Minibinder design against an RNA pyrophosphohydrolase

A tryptophan on a surface loop was the most distinctive residue of this site on the RNA pyrophosphohydrolase of an Alphaproteobacteria bacterium. Phenylalanines and leucines lay near it, with charged residues alongside. All structures and binding effects described here were computed, and however plausible, none was measured.

Target sequence: MSETAAELARRVAALQYRRNVGMMLLDPAGLVLVGHRVDTKADAWQMPQGGIDDGEEPEQALWRELKEEVGTDKATVLARARDWMPYDFPLDLQPGLWGGRFRGQTQMWFLLRFTGTDADLALDIHEREFTHTRWVRPEELPGLVVGFKRDTYRKVLQEFAPYLRGPSVNTD

Starting binder, 64 residues with three helices: MKYTAKEKTKIVYELVEFYEVPYSEDTIEMLVDFATDLNPKEFYEYIEFLNDVFKKEYLERLKQ

Here is the predicted structure of the unmutated complex.
Amino acid sequence: MSETAAELARRVAALQYRRNVGMMLLDPAGLVLVGHRVDTKADAWQMPQGGIDDGEEPEQALWRELKEEVGTDKATVLARARDWMPYDFPLDLQPGLWGGRFRGQTQMWFLLRFTGTDADLALDIHEREFTHTRWVRPEELPGLVVGFKRDTYRKVLQEFAPYLRGPSVNTD
Amino acid sequence: MKYTAKEKTKIVYELVEFYEVPYSEDTIEMLVDFATDLNPKEFYEYIEFLNDVFKKEYLERLKQ
Repeated sequence: MSETAAELARRVAALQYRRNVGMMLLDPAGLVLVGHRVDTKADAWQMPQGGIDDGEEPEQALWRELKEEVGTDKATVLARARDWMPYDFPLDLQPGLWGGRFRGQTQMWFLLRFTGTDADLALDIHEREFTHTRWVRPEELPGLVVGFKRDTYRKVLQEFAPYLRGPSVNTD
Repeated sequence: MKYTAKEKTKIVYELVEFYEVPYSEDTIEMLVDFATDLNPKEFYEYIEFLNDVFKKEYLERLKQ
């Protein structure tokens, strides 16, 4: 017995988002850390991200995921995005996604300044998500990521735009 | 029953291949991306879900 489109929409509207944190990590030159995911077929890069566990606050998840994904805690928080940035799974996957638990994912983004060196980036540890990393200019990000992340990354760039311009020593 | 990001990625691609899932590459990458962010219990539930959905869709395609 198939479900009508209206019945599906009501069921999806009752589902939660799975919470996630994203990390825009800047080096001293204002470049952004991106990683290439292990064994994906897409030739695409992404900023570090990870799920927020039940009972965990976004900042707790941030530091846990930074250590797990990037291998270091040598960073300072410059900013937290003002709003969560949700995205839905495609509707044709919604009826049973996660046993019908989640409609999609929502991300809280943090801007960080990296305070370590490249030696602190322990990406060769076997449980990490990335095989390679690069430091890229912020404006390159939308062209480096898979299509489904592109709109979110544009929102992140807009959210943190005041921090992404190089510091100016000429304030007059 | 802990899976690495590499193992999670492989499992999702294998399910996609097994059921000949006709989704776009962007959608498949979204499924992989979501999988790698899950804790072990969540990942197990997710894979059971994908298997059920892909199987249902596969069987529907055989009916044409």

Each mutant was made from the best design so far and compared with it. Mutated residues belong to the binder, and the residues they touch belong to the target.

The first mutant combined Leu38→Trp, Asn39→His and Glu42→Trp. Leu38 had packed on the target's Arg18, Asn39 had grazed it, and Glu42 had formed a salt bridge with it. With these mutations the modelled complex was weaker, and they were dropped. Trp38 still touched Arg18, but Trp42 lay against Arg101, so the lost charge pair may have contributed.

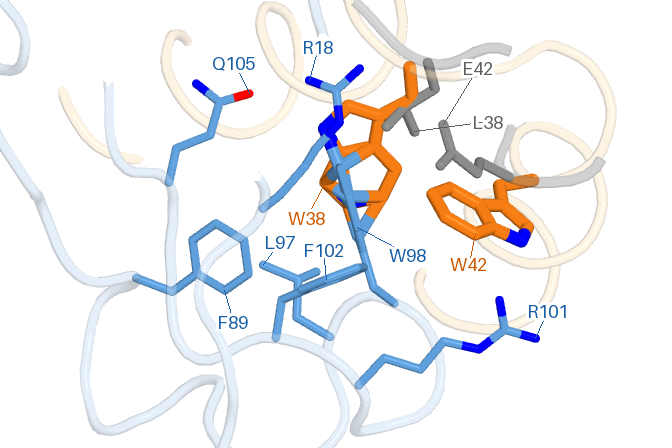
Leu38→Trp and Glu42→Trp near the target's Arg18, Trp98 and Arg101, with old side chains gray, new ones orange and target residues blue. Only one of the repeated predictions is pictured each time, with dashes for its possible hydrogen bonds; the text follows the consensus of the predictions, so the two can differ.

Lys2→Arg came with Asp26→Leu. Lys2 had no steady partner, while Asp26, in helix 2, hydrogen-bonded to the backbone of the target's Gly147 and Phe148. The pair seemed to hurt predicted binding badly and was discarded. No reliable pose emerged. Leucine cannot replace a carboxylate's hydrogen bonds, which made it the likelier cause.

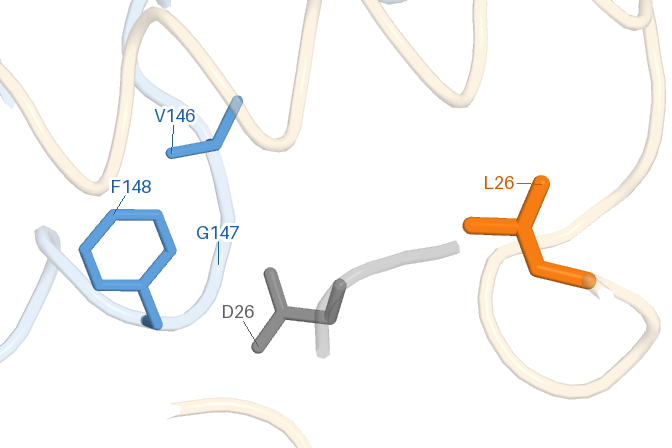
Asp26→Leu, laid onto the earlier pose, beside the target's Val146, Gly147 and Phe148.

Tyr13→Pro and Thr27→Glu followed. Tyr13 had rested on the target's Thr40 and Lys41, and Thr27 had brushed Pro90 and Leu93. Binding was predicted to be about unchanged, and the starting design stayed. Pro13 lost its contacts, while Glu27 packed on Leu93 near the like-charged Asp92. Either Tyr13 mattered little or gains elsewhere offset its loss.

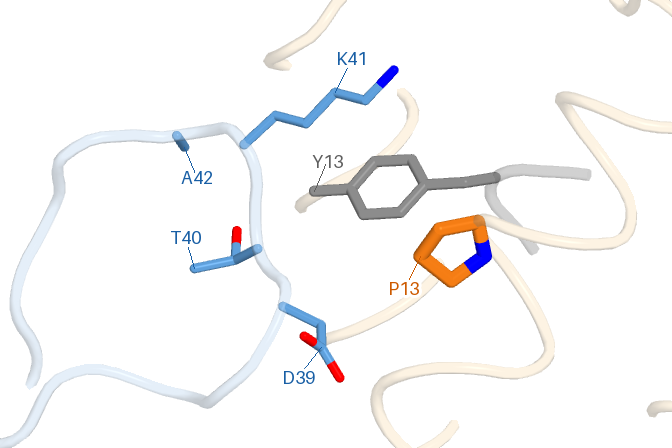
Tyr13→Pro beside the target's Asp39, Thr40 and Lys41.

Met30→Pro was paired with Asn39→Gly. Met30, in helix 2, had nestled among the target's Tyr87, Phe89, Pro90 and Phe148, while the loop residue Asn39 was peripheral. The result was a decline in computed binding, and neither was kept. Pro30 reached only Phe148, and Gly39 had no steady partner. Proline probably both underfilled this hydrophobic patch and strained the helix.

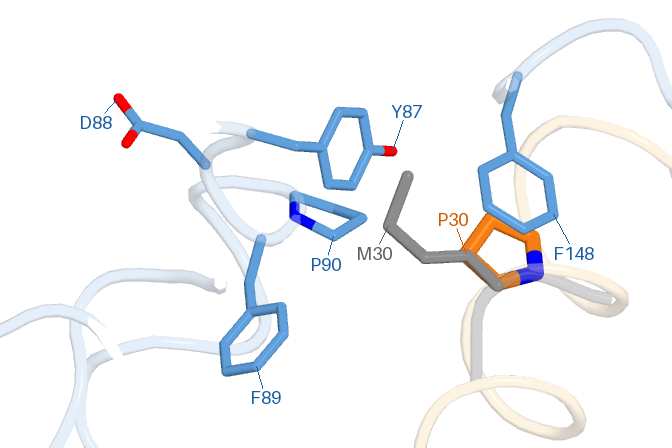
Met30→Pro among the target's Tyr87, Phe89, Pro90 and Phe148.

Met30→Glu and Phe34→Ile changed that same methionine and a ring that had packed on the target's Arg18, Phe89, Trp98 and Gln105. Predicted affinity was far lower, and the mutant was rejected. It could not be placed with confidence. Burying a charge among aromatic rings was a plausible cause, though Ile34 may have shared the blame.

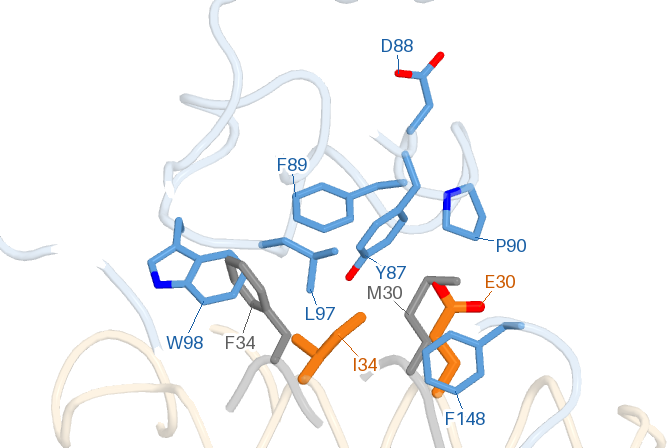
Met30→Glu and Phe34→Ile near the target's Tyr87, Phe89, Trp98 and Phe148.

Tyr13→Asp and Met30→Ile replaced the residues lying on the target's Lys41 and its Tyr87 patch, respectively. Once they were introduced, the modelled complex was weaker, so they were set aside. Asp13 had no steady partner, and Ile30 gained Leu93 but lost Tyr87. A branched side chain may have lacked methionine's reach.

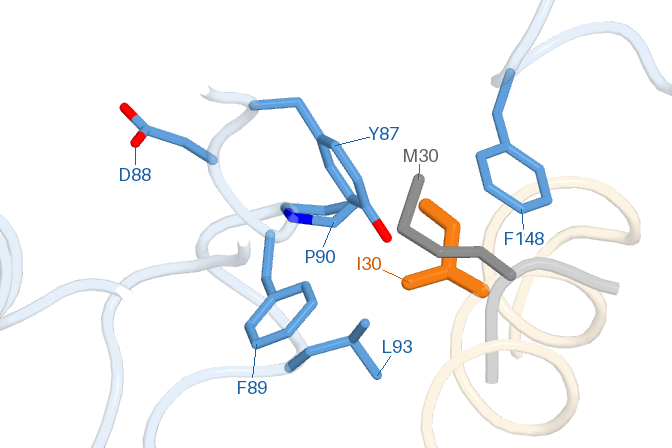
Met30→Ile among the target's Tyr87, Phe89, Leu93 and Phe148.

Next came Tyr23→His, Phe34→Tyr and Glu45→Ser. Tyr23 had touched the target's Leu93, Phe34 had sat against Phe89 and Trp98, and Glu45 had skimmed Trp98 and Arg101. The set appeared to harm predicted binding and was dropped. Tyr34 kept the old ring's partners, but His23 and Ser45 had none. The binder's Asp26 also lost its backbone hydrogen bonds, leaving several possible causes.

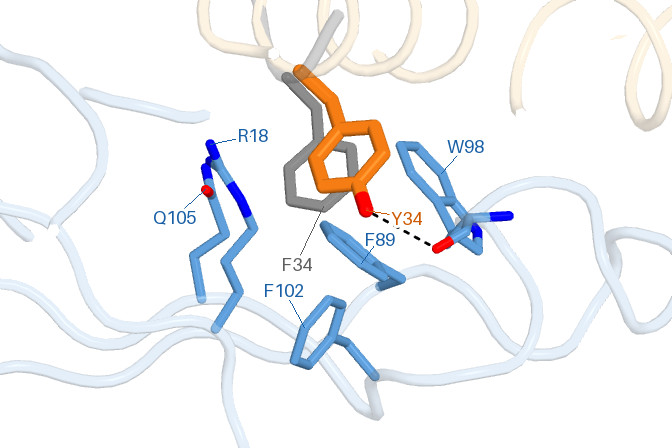
Phe34→Tyr beside the target's Arg18, Phe89, Trp98 and Gln105.

Thr4→Gln, Glu42→Leu and Phe49→Leu were tried together. Thr4 had grazed the target's Glu127, Glu42 had paired with Arg18, and Phe49, in helix 3, had covered Leu97 and Trp98. They were predicted to make a poorer binder and were not retained. Gln4 and Leu49 kept the same neighbours, so the salt bridge lost at position 42 was one suspect.

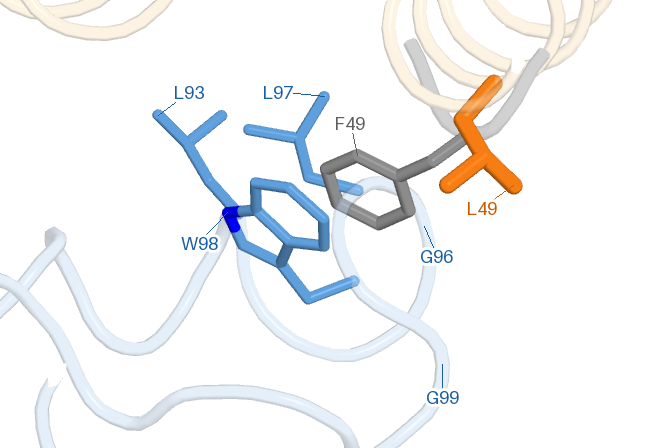
Phe49→Leu beside the target's Leu97 and Trp98.

Lys6→Leu accompanied Phe34→Val. Lys6, in helix 1, had packed on the target's Val38 and formed a salt bridge with Asp39, while Phe34 spanned from Arg18 to Trp98. Computed binding declined, and both were discarded. Leu6 kept the packing without the charge pair. Val34 held Phe89 and Trp98 but lost Arg18 and Gln105, and was perhaps too short.

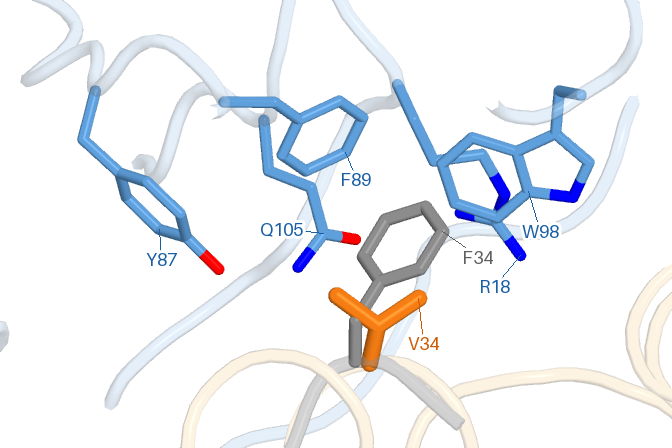
Phe34→Val near the target's Arg18, Phe89, Trp98 and Gln105.

Phe34→Tyr returned with Tyr46→Met, at two positions that had both packed on the target's Trp98. Predicted affinity was lower, and the starting design remained. Tyr34 now touched only Phe89 and Gln105, and Met46 merely brushed Leu97. Uncovering the tryptophan's broad nonpolar face probably carried a cost.

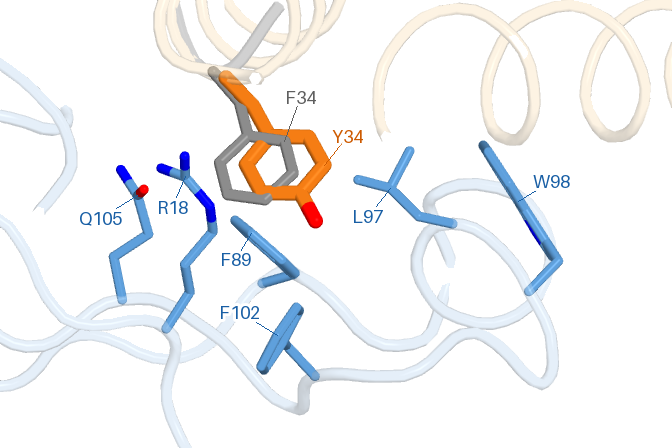
Phe34→Tyr near the target's Phe89, Trp98 and Gln105.

Lys6→Arg, Phe34→Ser and Glu42→Met altered the residues facing the target's Asp39, Phe89 and Arg18, respectively. With them the modelled complex was weaker, and none was kept. Arg6 preserved its salt bridge, whereas Met42 exchanged Arg18 for Trp98. Ser34 hardly reached the target, and a small polar group probably suited that aromatic surface poorly.

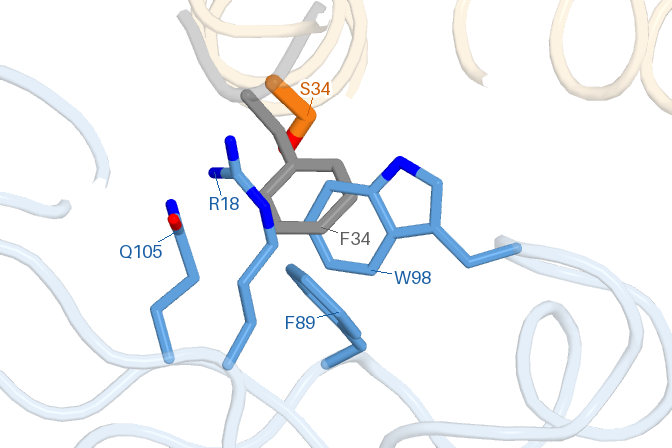
Phe34→Ser near the target's Arg18, Phe89, Trp98 and Gln105.

Tyr23→Leu and Asn39→Gln changed two loop residues, one resting on the target's Leu93 and the other grazing Arg18 and Asp53. They seemed to hurt predicted binding and were dropped. Leu23 added Leu97, and Gln39 skimmed a mostly acidic patch. Those contacts did not explain the decline, although the binder's Lys6 and Asp26 lost polar bonds.

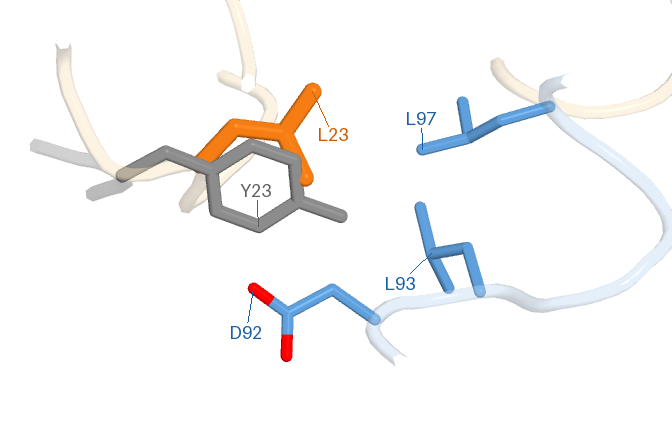
Tyr23→Leu beside the target's Asp92, Leu93 and Leu97.

Leu31→His and Glu42→Tyr replaced a contact with the target's Leu93 and the salt bridge to Arg18. They were predicted to leave a far poorer binder and were rejected. No trustworthy pose was found. A polar ring at a hydrophobic contact, the missing charge pair, or both could have been responsible.

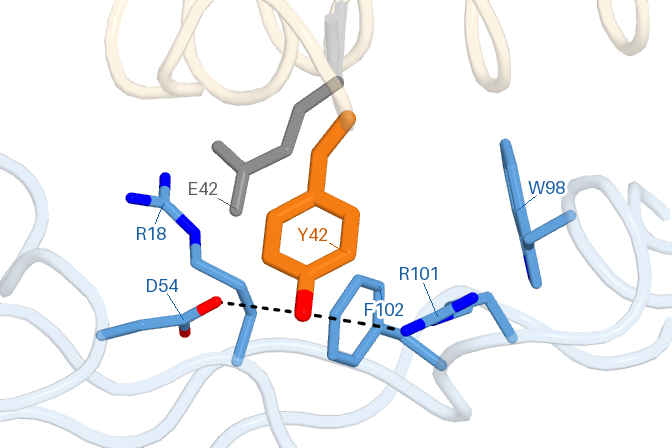
Glu42→Tyr near the target's Arg18, Trp98 and Arg101.

Ala5→Lys came with Asp37→Gly. Ala5 had packed on the target's Glu129. Asp37, at the end of helix 2, had hydrogen-bonded to Asn20 and Gln49 while lying close to the like-charged Glu129. The result was a large improvement in computed binding, and this became the best design so far. Lys5 formed salt bridges with Glu65 and Glu69, and Gly37 kept only the backbone hydrogen bond to Arg18. Adding a positive charge and removing a negative one probably suited this acidic region, though their shares could not be separated.

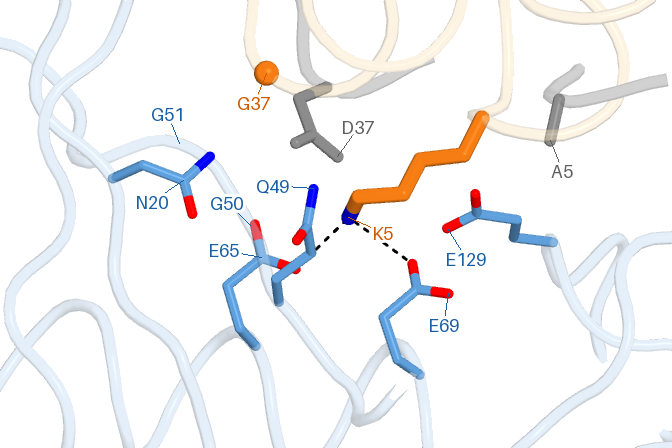
Asp37→Gly and Ala5→Lys near the target's Asn20, Gln49, Glu65, Glu69 and Glu129.

Lys6→Ile, Lys10→Gln and Phe18→Lys were added to that design. Lys6 by then touched only the target's Val38, Lys10 grazed Asp39, and Phe18 had no steady partner. Predicted affinity was higher, and all three were carried forward. Ile6 packed on the target's Arg37, Arg128, Glu129 and Phe130, while Gln10 and Lys18 made no steady contact. With the salt bridge at position 6 already gone, nonpolar packing may have served better there.

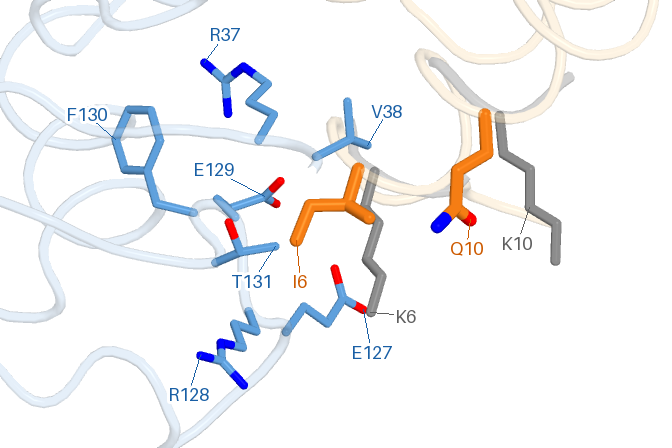
Lys6→Ile and Lys10→Gln near the target's Arg37, Arg128, Glu129 and Phe130.

Glu25→Ala and Leu38→Val changed residues that had only brushed the target, the first at Ala42 and the second at Arg18 and Trp98. When they were introduced, the modelled complex was much weaker, and they were discarded. Ala25 lost contact, Val38 packed on Trp98, and the pose shifted, breaking the salt bridges of the binder's Lys5. The local contacts did not account for so large a loss.

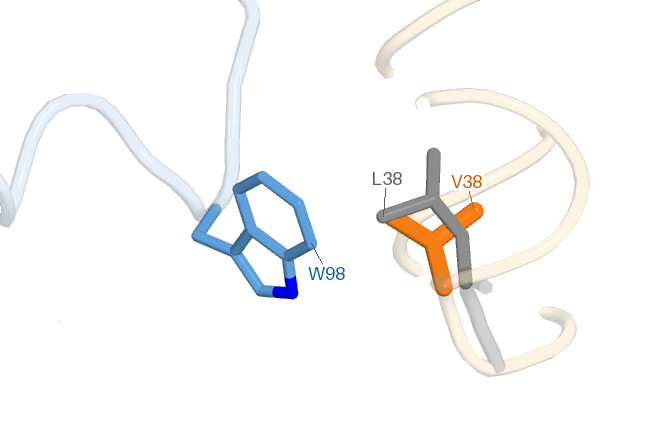
Leu38→Val beside the target's Trp98, with the old binder laid onto the new pose.

Ile6→Lys and Gly37→Asn altered the packing around the target's Phe130 and the residue whose backbone bonded to Arg18. They appeared to harm predicted binding greatly and were not kept. Lys6 returned to the target's Val38 and Asp39, while Asn37 hydrogen-bonded to Asn20 and Gln105. The binder's Phe34 lost a backbone hydrogen bond to Tyr87. Since asparagine is neutral, glycine's small size may have mattered as well as its lack of charge.

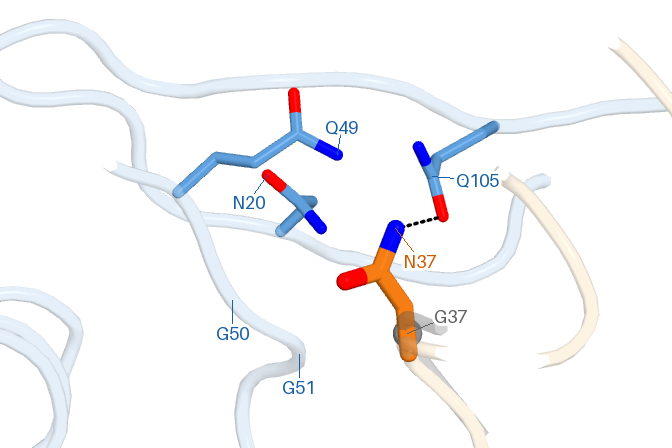
Gly37→Asn near the target's Asn20, Gly50 and Gln105.

Glu29→Met was paired with Phe49→Trp. Glu29 had lain on the target's Val146 and Phe148, and Phe49 on Gly96, Leu97 and Trp98. The mutant was predicted to be a poorer binder and was dropped. Met29 traded Phe148 for Thr40 and Ala42, and Trp49 hydrogen-bonded to the backbone of Gly96. Leaving Phe148 may have outweighed that bond.

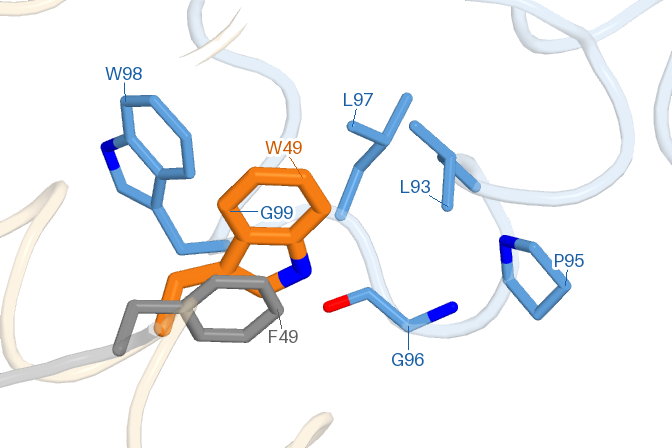
Phe49→Trp beside the target's Gly96, Leu97 and Trp98.

Leu31→Ala came with Phe34→Met. Leu31 had packed on the target's Phe89, while Phe34 touched a broad surface including Arg18, Phe89, Trp98 and Phe102. Computed binding improved, and both were kept. The pose shifted, with Ala31 on Leu93, Met34 on Phe89, Leu97 and Trp98, and the binder's Lys5 leaving Glu65 and Glu69 for Glu127 and Glu129. A flexible hydrophobic chain beside a smaller neighbour may have let helix 2 settle better.

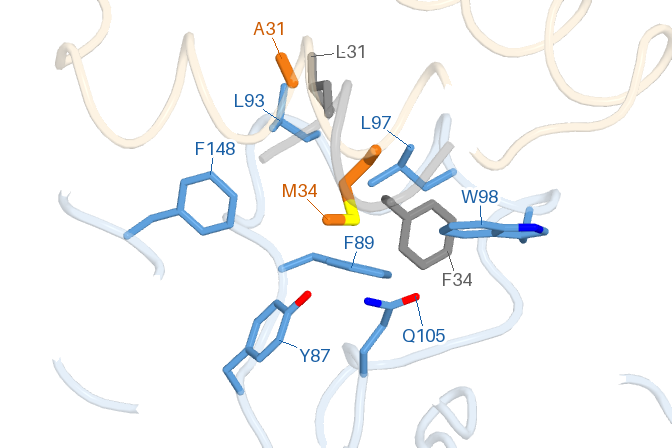
Phe34→Met and Leu31→Ala among the target's Phe89, Leu93, Leu97 and Trp98.

That mutant was the best overall, with a confidently modelled interface and far better predicted binding than the start. It carried Ala5→Lys, Lys6→Ile, Lys10→Gln, Phe18→Lys, Leu31→Ala, Phe34→Met and Asp37→Gly.

Final sequence: MKYTKIEKTQIVYELVEKYEVPYSEDTIEMAVDMATGLNPKEFYEYIEFLNDVFKKEYLERLKQ

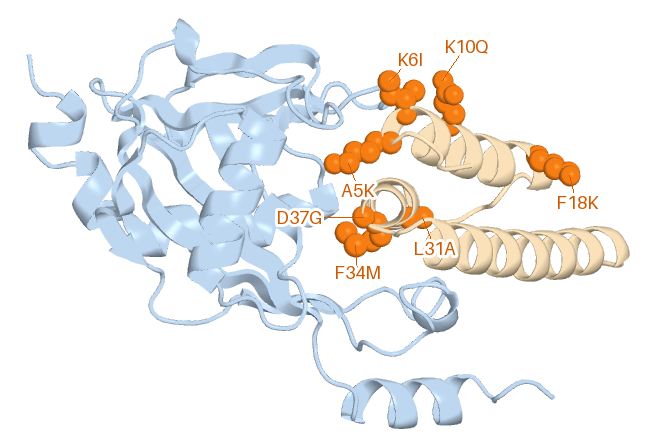
The whole final complex, with the target pale blue, the binder pale orange and side chains that differ from the start as orange spheres.

Because mutations always came in groups, the preferences at single positions remained inferences. The predictions favored a hydrophobic centre on binder helix 2: Met30 against the target's Tyr87, Phe89, Pro90 and Phe148, and Met34, with a small Ala31 nearby, against Phe89, Leu97 and Trp98. Binder Tyr46 and Phe49 covered the target's Gly96 and its neighbours. Around this centre, the favored binder kept Asp26 by the target's Gly147 and Phe148, Glu42 by Trp98, and Asp33, never mutated, paired with Arg37 and Lys149. It also had Lys5 facing the target's acidic residues, a nonpolar Ile6 and a glycine at position 37.

The predictions argued against proline, charge or branching at binder position 30, against short, branched or hydroxyl-bearing side chains at 34, against hydrophobic replacements for Asp26 or Glu42, and against aspartate or asparagine at 37, even where they added hydrogen bonds.